Engineer: The target is a DUF6265 domain-containing protein from a Flavobacteriales bacterium, possibly just one domain of it: MSKRGFLILLPLSFWACGSPERPTATVTTDPLGKYRTLIGEWVDSTSSPHYTSYERWTAEGDTAMQGFGHVIANGDTVFIEDLRLSMVNDRVVYSARVGTQNNGNWVPFTAETTGADTLMFENSEHDFPQCITYIRDRTGTWNVRVTGTELGKDRSEEFTFRPR

The starting design is a 72-residue minibinder: MRELYRRMEEIMEELEDGDLTPEEREEKRRELEDAFREFLRAYRNGDDDDPSFSFFSLRFLLKWVMRYLFRD

Here is the predicted structure of the unmutated complex.
Amino acid sequence: MSKRGFLILLPLSFWACGSPERPTATVTTDPLGKYRTLIGEWVDSTSSPHYTSYERWTAEGDTAMQGFGHVIANGDTVFIEDLRLSMVNDRVVYSARVGTQNNGNWVPFTAETTGADTLMFENSEHDFPQCITYIRDRTGTWNVRVTGTELGKDRSEEFTFRPR
Amino acid sequence: MRELYRRMEEIMEELEDGDLTPEEREEKRRELEDAFREFLRAYRNGDDDDPSFSFFSLRFLLKWVMRYLFRD
Repeated sequence: MSKRGFLILLPLSFWACGSPERPTATVTTDPLGKYRTLIGEWVDSTSSPHYTSYERWTAEGDTAMQGFGHVIANGDTVFIEDLRLSMVNDRVVYSARVGTQNNGNWVPFTAETTGADTLMFENSEHDFPQCITYIRDRTGTWNVRVTGTELGKDRSEEFTFRPR
Repeated sequence: MRELYRRMEEIMEELEDGDLTPEEREEKRRELEDAFREFLRAYRNGDDDDPSFSFFSLRFLLKWVMRYLFRD
């Protein structure tokens, strides 16, 4: 009768936890998520027989993406544009700047909540477009629709970007 | 460049919606070509500081201008 000797002050307690250097799950949340499906090189050669349009997206760290667009007509680059997706105040912002203007400013479009295959960006203060929507179809094509009101009239246009 | 952009859109509206004779339509196409040439010159020279332009504004413009300058 002597239940002695269970002095198991075991060092079980403290280090059974994970490392304190482990990042929290909230720190590693990917705010760009579905927007990373834009990464790649894209071409629109079907909107007109007279020009070809290109759009390229690459990662810029964990919280941004850099884009570039250009249009070629008759063998010459006609337009160029810098593009960016970034986090601003916990929202994804699509920003565009026309590349040859010396005083050109970024035009921001804020992402709206949409389904997984749809990326929608809005700026109600822009002349046209006020809304840019990228819809991914099952062939891997981006169907881009721009919409808005200009001079009191509803306007829309569509562009089709395929993998280059 | 903003004024030229709006002018081209107005011309294209007239070509689309207007009740134009063939002669009036050809004159409007010529006006569009002249405005577009001037727009490209201003764009190339960096003469416009209007922050309202975006990538899809220019793609929209180009798509419609080419449609009217090159008869289908």

Where does it sit?

Analyst: The binder's third helix lies across the target's strands, between F79 on one side and I132, V146 and F159 on the other. Its second helix also meets the target's F79, while its first reaches the target's D127, E150, K153 and R155. The structures and binding changes here come from computational prediction, not laboratory measurement.

Engineer: The binder's E9, in the first helix, rests against the target's E150. What does E9I do?

Analyst: It is predicted to be advantageous, so this candidate becomes the template, the design that further edits build on. Isoleucine and the binder's R6 both contact the target's L151. Replacing a clash of negative charges with a hydrophobic contact probably helps.

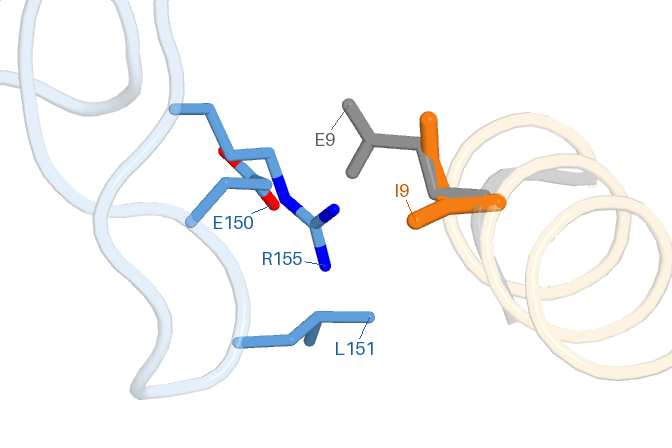
E9I near the target's E150, L151 and R155, with the old side chain gray, the new one orange and target residues blue. In every panel, a dashed line is a polar contact in that particular model; the text goes by what most predictions agree on, which may be fewer bonds.

Engineer: F56, in the third helix, occupies a pocket lined by the target's P129, I132, Y134, V144, V146 and F159. What about F56K?

Analyst: The edit is predicted to be tolerated, and the template stays. Lysine keeps some hydrophobic contacts, forms a salt bridge with the target's E55 and hydrogen-bonds to its Y94 and Y134. These partners may offset the missing ring in this candidate.

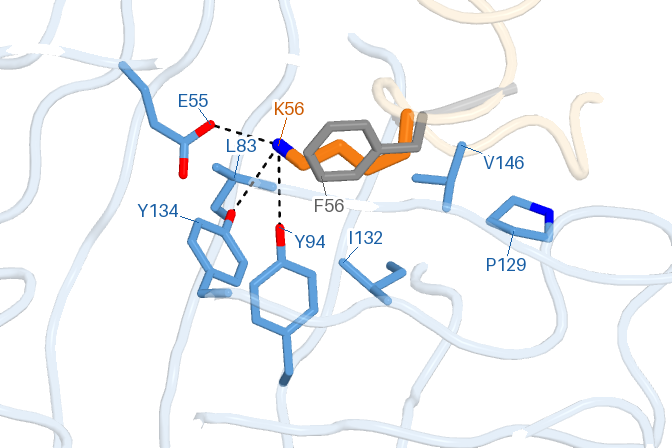
F56K among the target's E55, Y94, I132 and Y134.

Engineer: And F56D, in the same pocket?

Analyst: That is predicted to be damaging and is dropped. Aspartate touches only the target's P129, I132 and V146, and the binder's R59 loses hydrogen bonds. A short, negative side chain probably fills the pocket poorly and finds nothing to balance its charge.

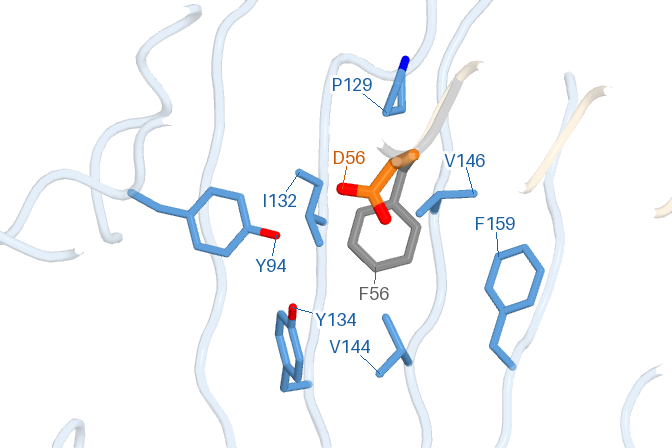
F56D with the target's P129, I132, V146 and F159.

Engineer: Next door, the template's F55 contacts the target's E81 and L83. How does F55L fare?

Analyst: The prediction is advantageous, and the edit joins E9I in the template. Leucine sits against the target's G69, F79 and E81, with a backbone hydrogen bond to E81, and the binder's F56 now reaches the target's F161. The smaller side chain may let the helix settle more snugly.

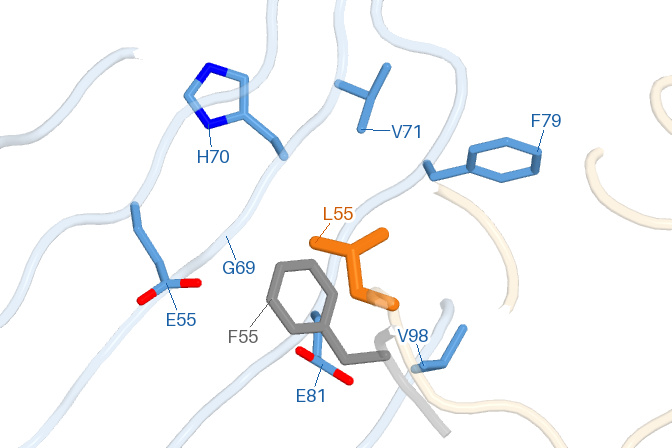
F55L beside the target's G69, F79 and E81.

Engineer: R6, in the first helix, leans on the target's L151. What happens with R6W?

Analyst: Tryptophan is predicted to be tolerated but is not kept. It meets the same leucine, so the large ring apparently adds little to what arginine supplies.

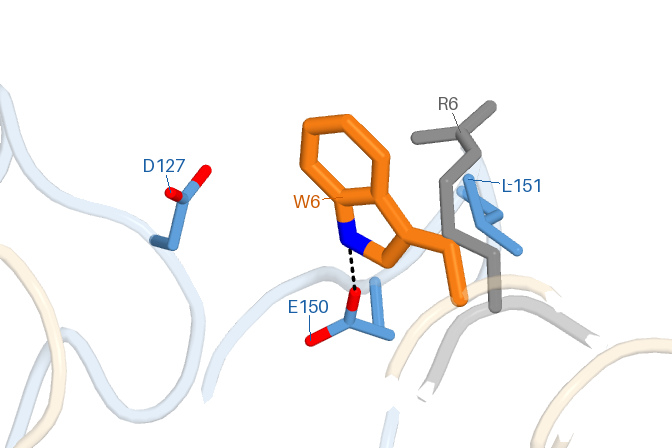
R6W near the target's D127, E150 and L151.

Engineer: E13, further along that helix, forms a salt bridge with the target's R155. And E13V?

Analyst: Predicted binding hardly moves, so it is tolerated and the template stands. Valine only grazes the target's K153 and R155, suggesting that the bridge is dispensable.

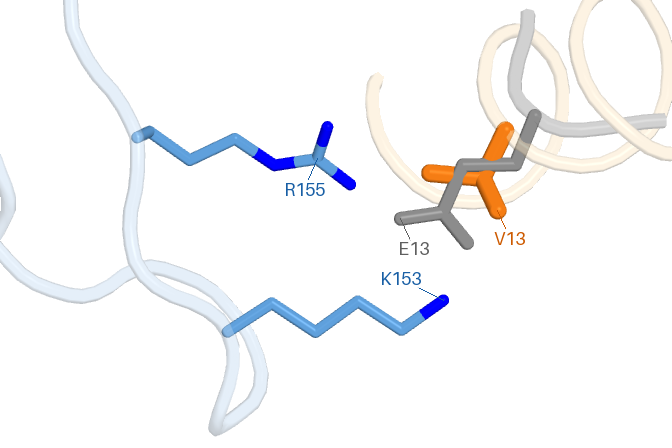
E13V opposite the target's K153 and R155.

Engineer: L62, in the third helix, lies against the target's Y51 and F79. What of L62I?

Analyst: It is predicted to be damaging, so leucine stays. Isoleucine keeps both contacts and adds the target's V71, but the binder's L55 loses the target's F79, and its M66 loses the target's Y51. Branching close to the backbone suits a helix less well and may disturb neighboring packing.

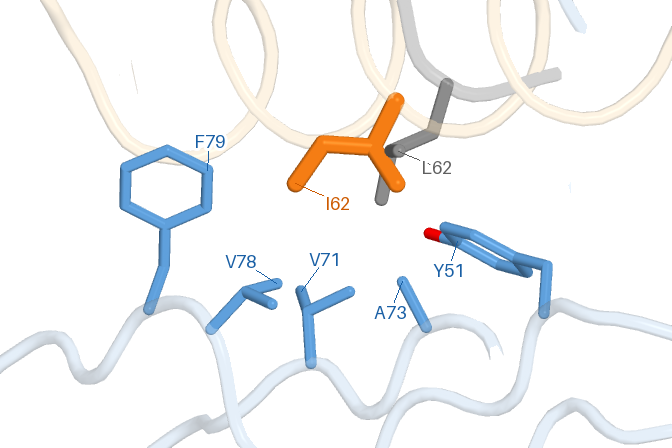
L62I with the target's Y51, V71 and F79.

Engineer: The binder's K63 touches the target's S47 and F159, pairs with its E157 and hydrogen-bonds to its E158 backbone. What does K63G do?

Analyst: The change is predicted to be tolerated, though it is not adopted. Glycine gives up those interactions and merely brushes the target's S48, H50 and Y51. Small gains elsewhere may compensate, but the contacts offer no clear explanation.

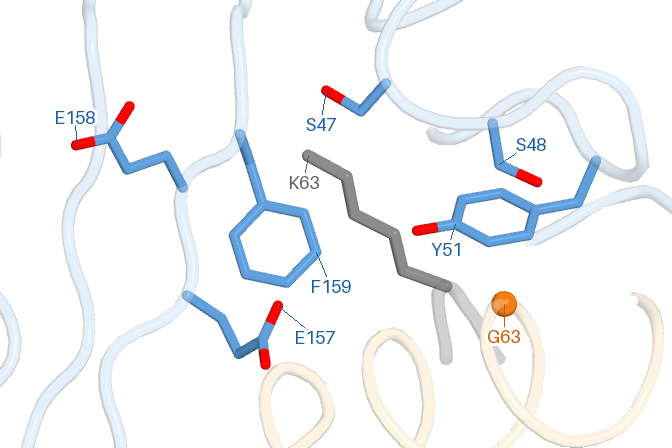
K63G near the target's S47, Y51, E157 and F159.

Engineer: With L55 in the template, the binder's F56 touches its earlier pocket partners plus the target's F161. How does F56K fare here?

Analyst: Here it is predicted to be severely damaging and is discarded. The binder shifts, and lysine pairs with the target's E81, keeping only P129 of the pocket contacts. Lysine apparently cannot be relied on to hold the helix in place.

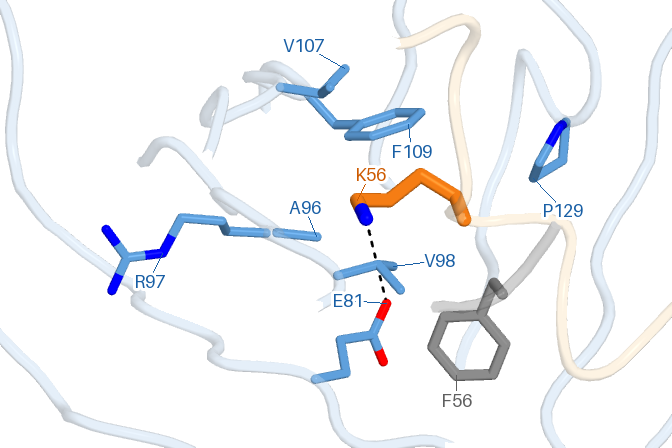
F56K near the target's E81, F109 and P129, with the template overlaid on the candidate's pose.

Engineer: Back at the binder's L62, against the target's Y51 and F79, what about L62Y?

Analyst: Tyrosine is predicted to be tolerated, leaving the template unchanged. It keeps both partners and adds the target's H50, A73 and V78, while the binder's K63 loses some packing. There seems to be room for a ring, which, like leucine, branches further from the backbone than isoleucine.

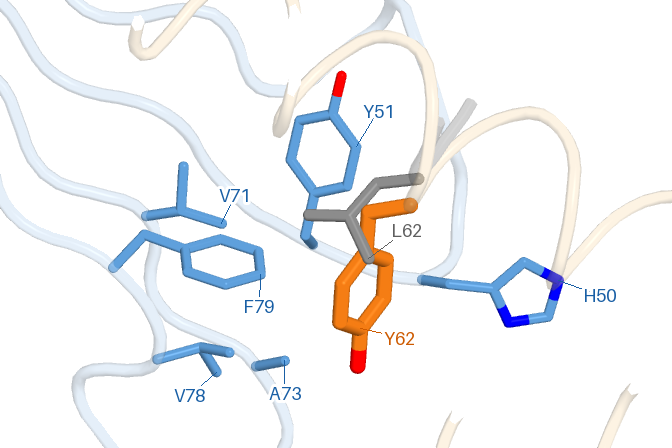
L62Y among the target's H50, Y51, V78 and F79.

Engineer: S52, in the loop before the third helix, makes a backbone hydrogen bond to the target's H126. And S52A?

Analyst: This candidate is predicted to be tolerated and is set aside. Alanine makes the same bond, which needs no side-chain hydroxyl.

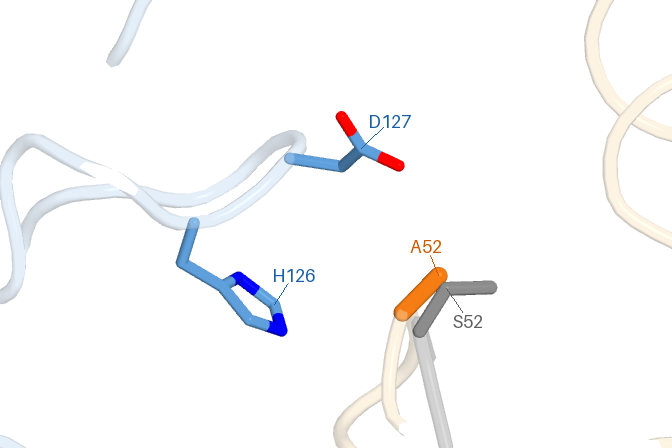
S52A beside the target's H126 and D127.

Engineer: Y43, in the second helix, contacts the target's F79, V98 and G99 and hydrogen-bonds to its I80 backbone. What does Y43M do?

Analyst: The prediction is damaging, so tyrosine remains. Methionine touches only the target's F79. It has neither the broad ring nor the hydroxyl, and losing packing and the hydrogen bond together probably explains the cost.

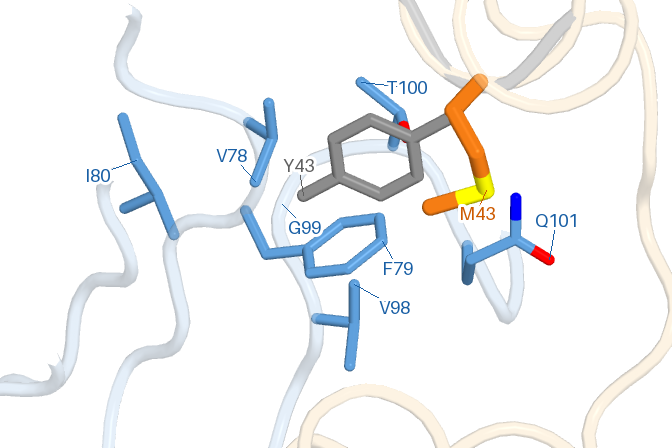
Y43M with the target's F79, I80, V98 and G99.

Engineer: What about Y43R at that position?

Analyst: Arginine is also predicted to be damaging and is left out. It too reaches only the target's F79. Although it can donate hydrogen bonds, it makes none to the target's I80, so tyrosine's shape likely matters.

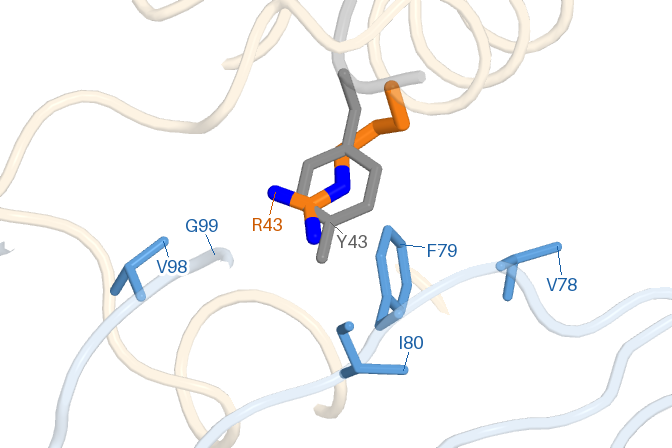
Y43R near the target's F79, I80 and V98.

Engineer: The template's loop residue S54 only skims the target's E81, V98, F109, H126 and P129. How does S54T fare?

Analyst: Threonine is predicted to be advantageous and enters the template alongside E9I+F55L. It nestles against the target's V107 and F109, its extra methyl group probably filling space beside this hydrophobic patch.

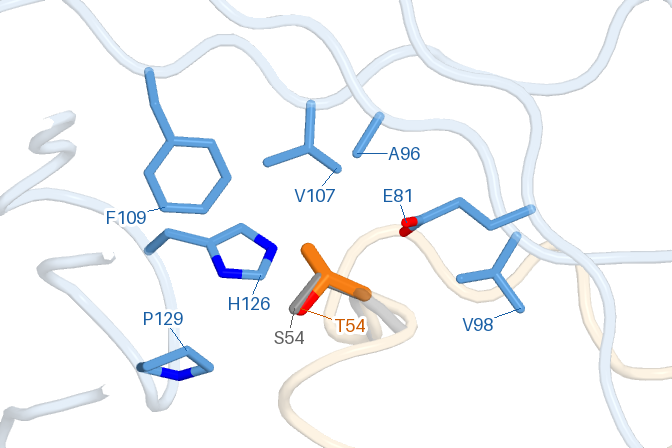
S54T with the target's V98, V107 and F109.

Engineer: In this template, F56 contacts the target's I132, Y134, V144, V146, F159 and F161. What does F56K do now?

Analyst: It is predicted to be damaging, and phenylalanine stays. Lysine again finds the target's E55, Y94 and Y134 but misses its F159 and F161. The same polar bonds appeared when lysine was tolerated, so contacts alone do not explain the difference. Its cost seems to depend on the surrounding binder residues.

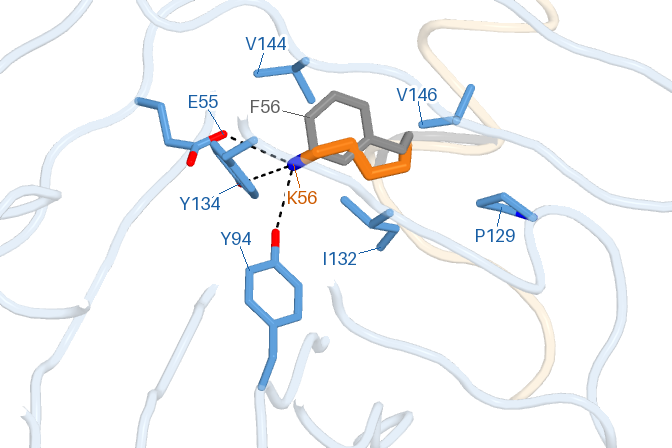
F56K among the target's E55, Y94, Y134 and V146.

Engineer: R2, in the first helix, packs and forms a salt bridge with the target's D127. And R2M?

Analyst: The edit is predicted to be tolerated, with no change of template. Methionine scarcely reaches the aspartate, so this charge pair probably contributes little.

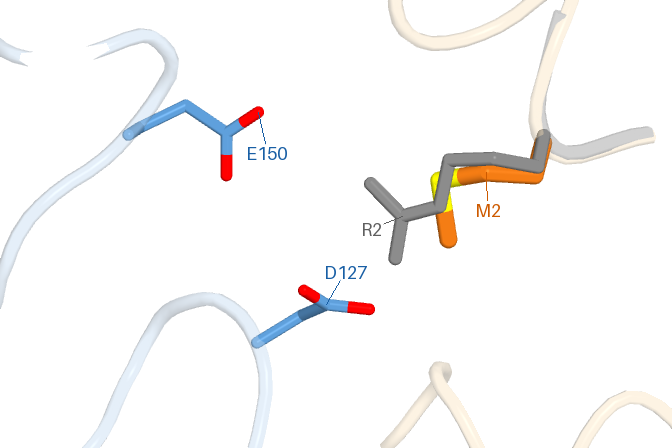
R2M near the target's D127 and E150.

Engineer: The binder's L55 sits against the target's G69, F79 and E81, with a backbone hydrogen bond to E81. What about L55E?

Analyst: That candidate is dropped, as the edit is predicted to be severely damaging. The binder shifts, leaving the glutamate just grazing the target's V98, and the binder's R59 loses its hydrogen bond to the target's S53. A negative charge is probably unwelcome in a snug spot beside the target's E81.

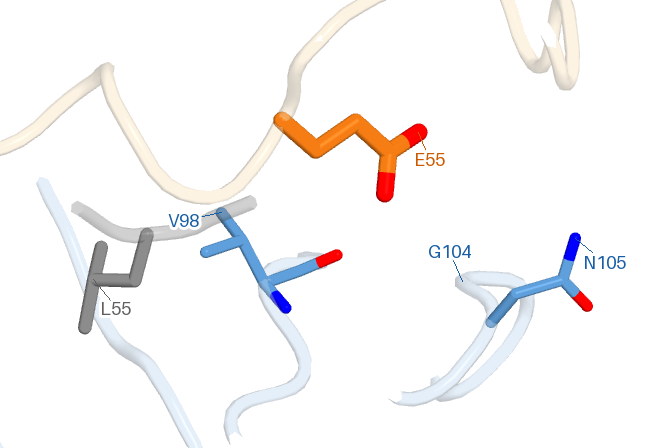
L55E near the target's V98, G104 and N105, with the template overlaid on the candidate's pose.

Engineer: Y5, in the first helix, rests on the target's E150 and hydrogen-bonds to it. What does Y5F do?

Analyst: Phenylalanine is predicted to be tolerated and is not carried forward. The ring stays against the target's E150, and the binder's R6 gains a salt bridge there, perhaps replacing the lost hydrogen bond.

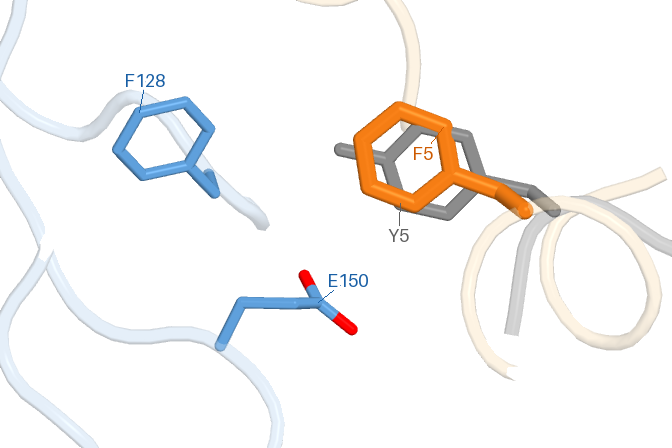
Y5F beside the target's F128 and E150.

Engineer: Which design comes out best overall?

Analyst: The one with E9I+S54T+F55L, predicted to bind far better than the start, with a confidently modelled interface: MRELYRRMIEIMEELEDGDLTPEEREEKRRELEDAFREFLRAYRNGDDDDPSFTLFSLRFLLKWVMRYLFRD

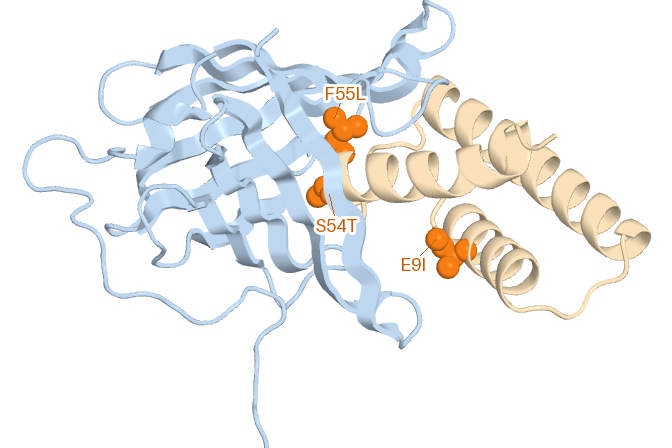
The final complex, with the target pale blue, the binder pale orange and the side chains of E9I+S54T+F55L as orange spheres.

Engineer: What does this target want from a binder?

Analyst: The predictions favor well-fitted hydrophobic side chains in and just before the third helix: threonine at binder position 54 against the target's V107 and F109, leucine at 55 beside its G69 and F79, and phenylalanine at 56 in the pocket around its I132 and V146. Position 62 suits leucine or tyrosine. Position 43 favors tyrosine, which both packs and bonds to the target's I80 backbone, and position 9 favors isoleucine against the target's L151. Binder positions 2, 5, 6, 13, 52 and 63 each accept the substitution tried, even where a salt bridge is lost.

The predictions argue against acidic residues at binder positions 9, 55 and 56, isoleucine at 62, and methionine or arginine at 43. Lysine at 56 is at best tolerated, and is predicted to be damaging in both templates carrying L55.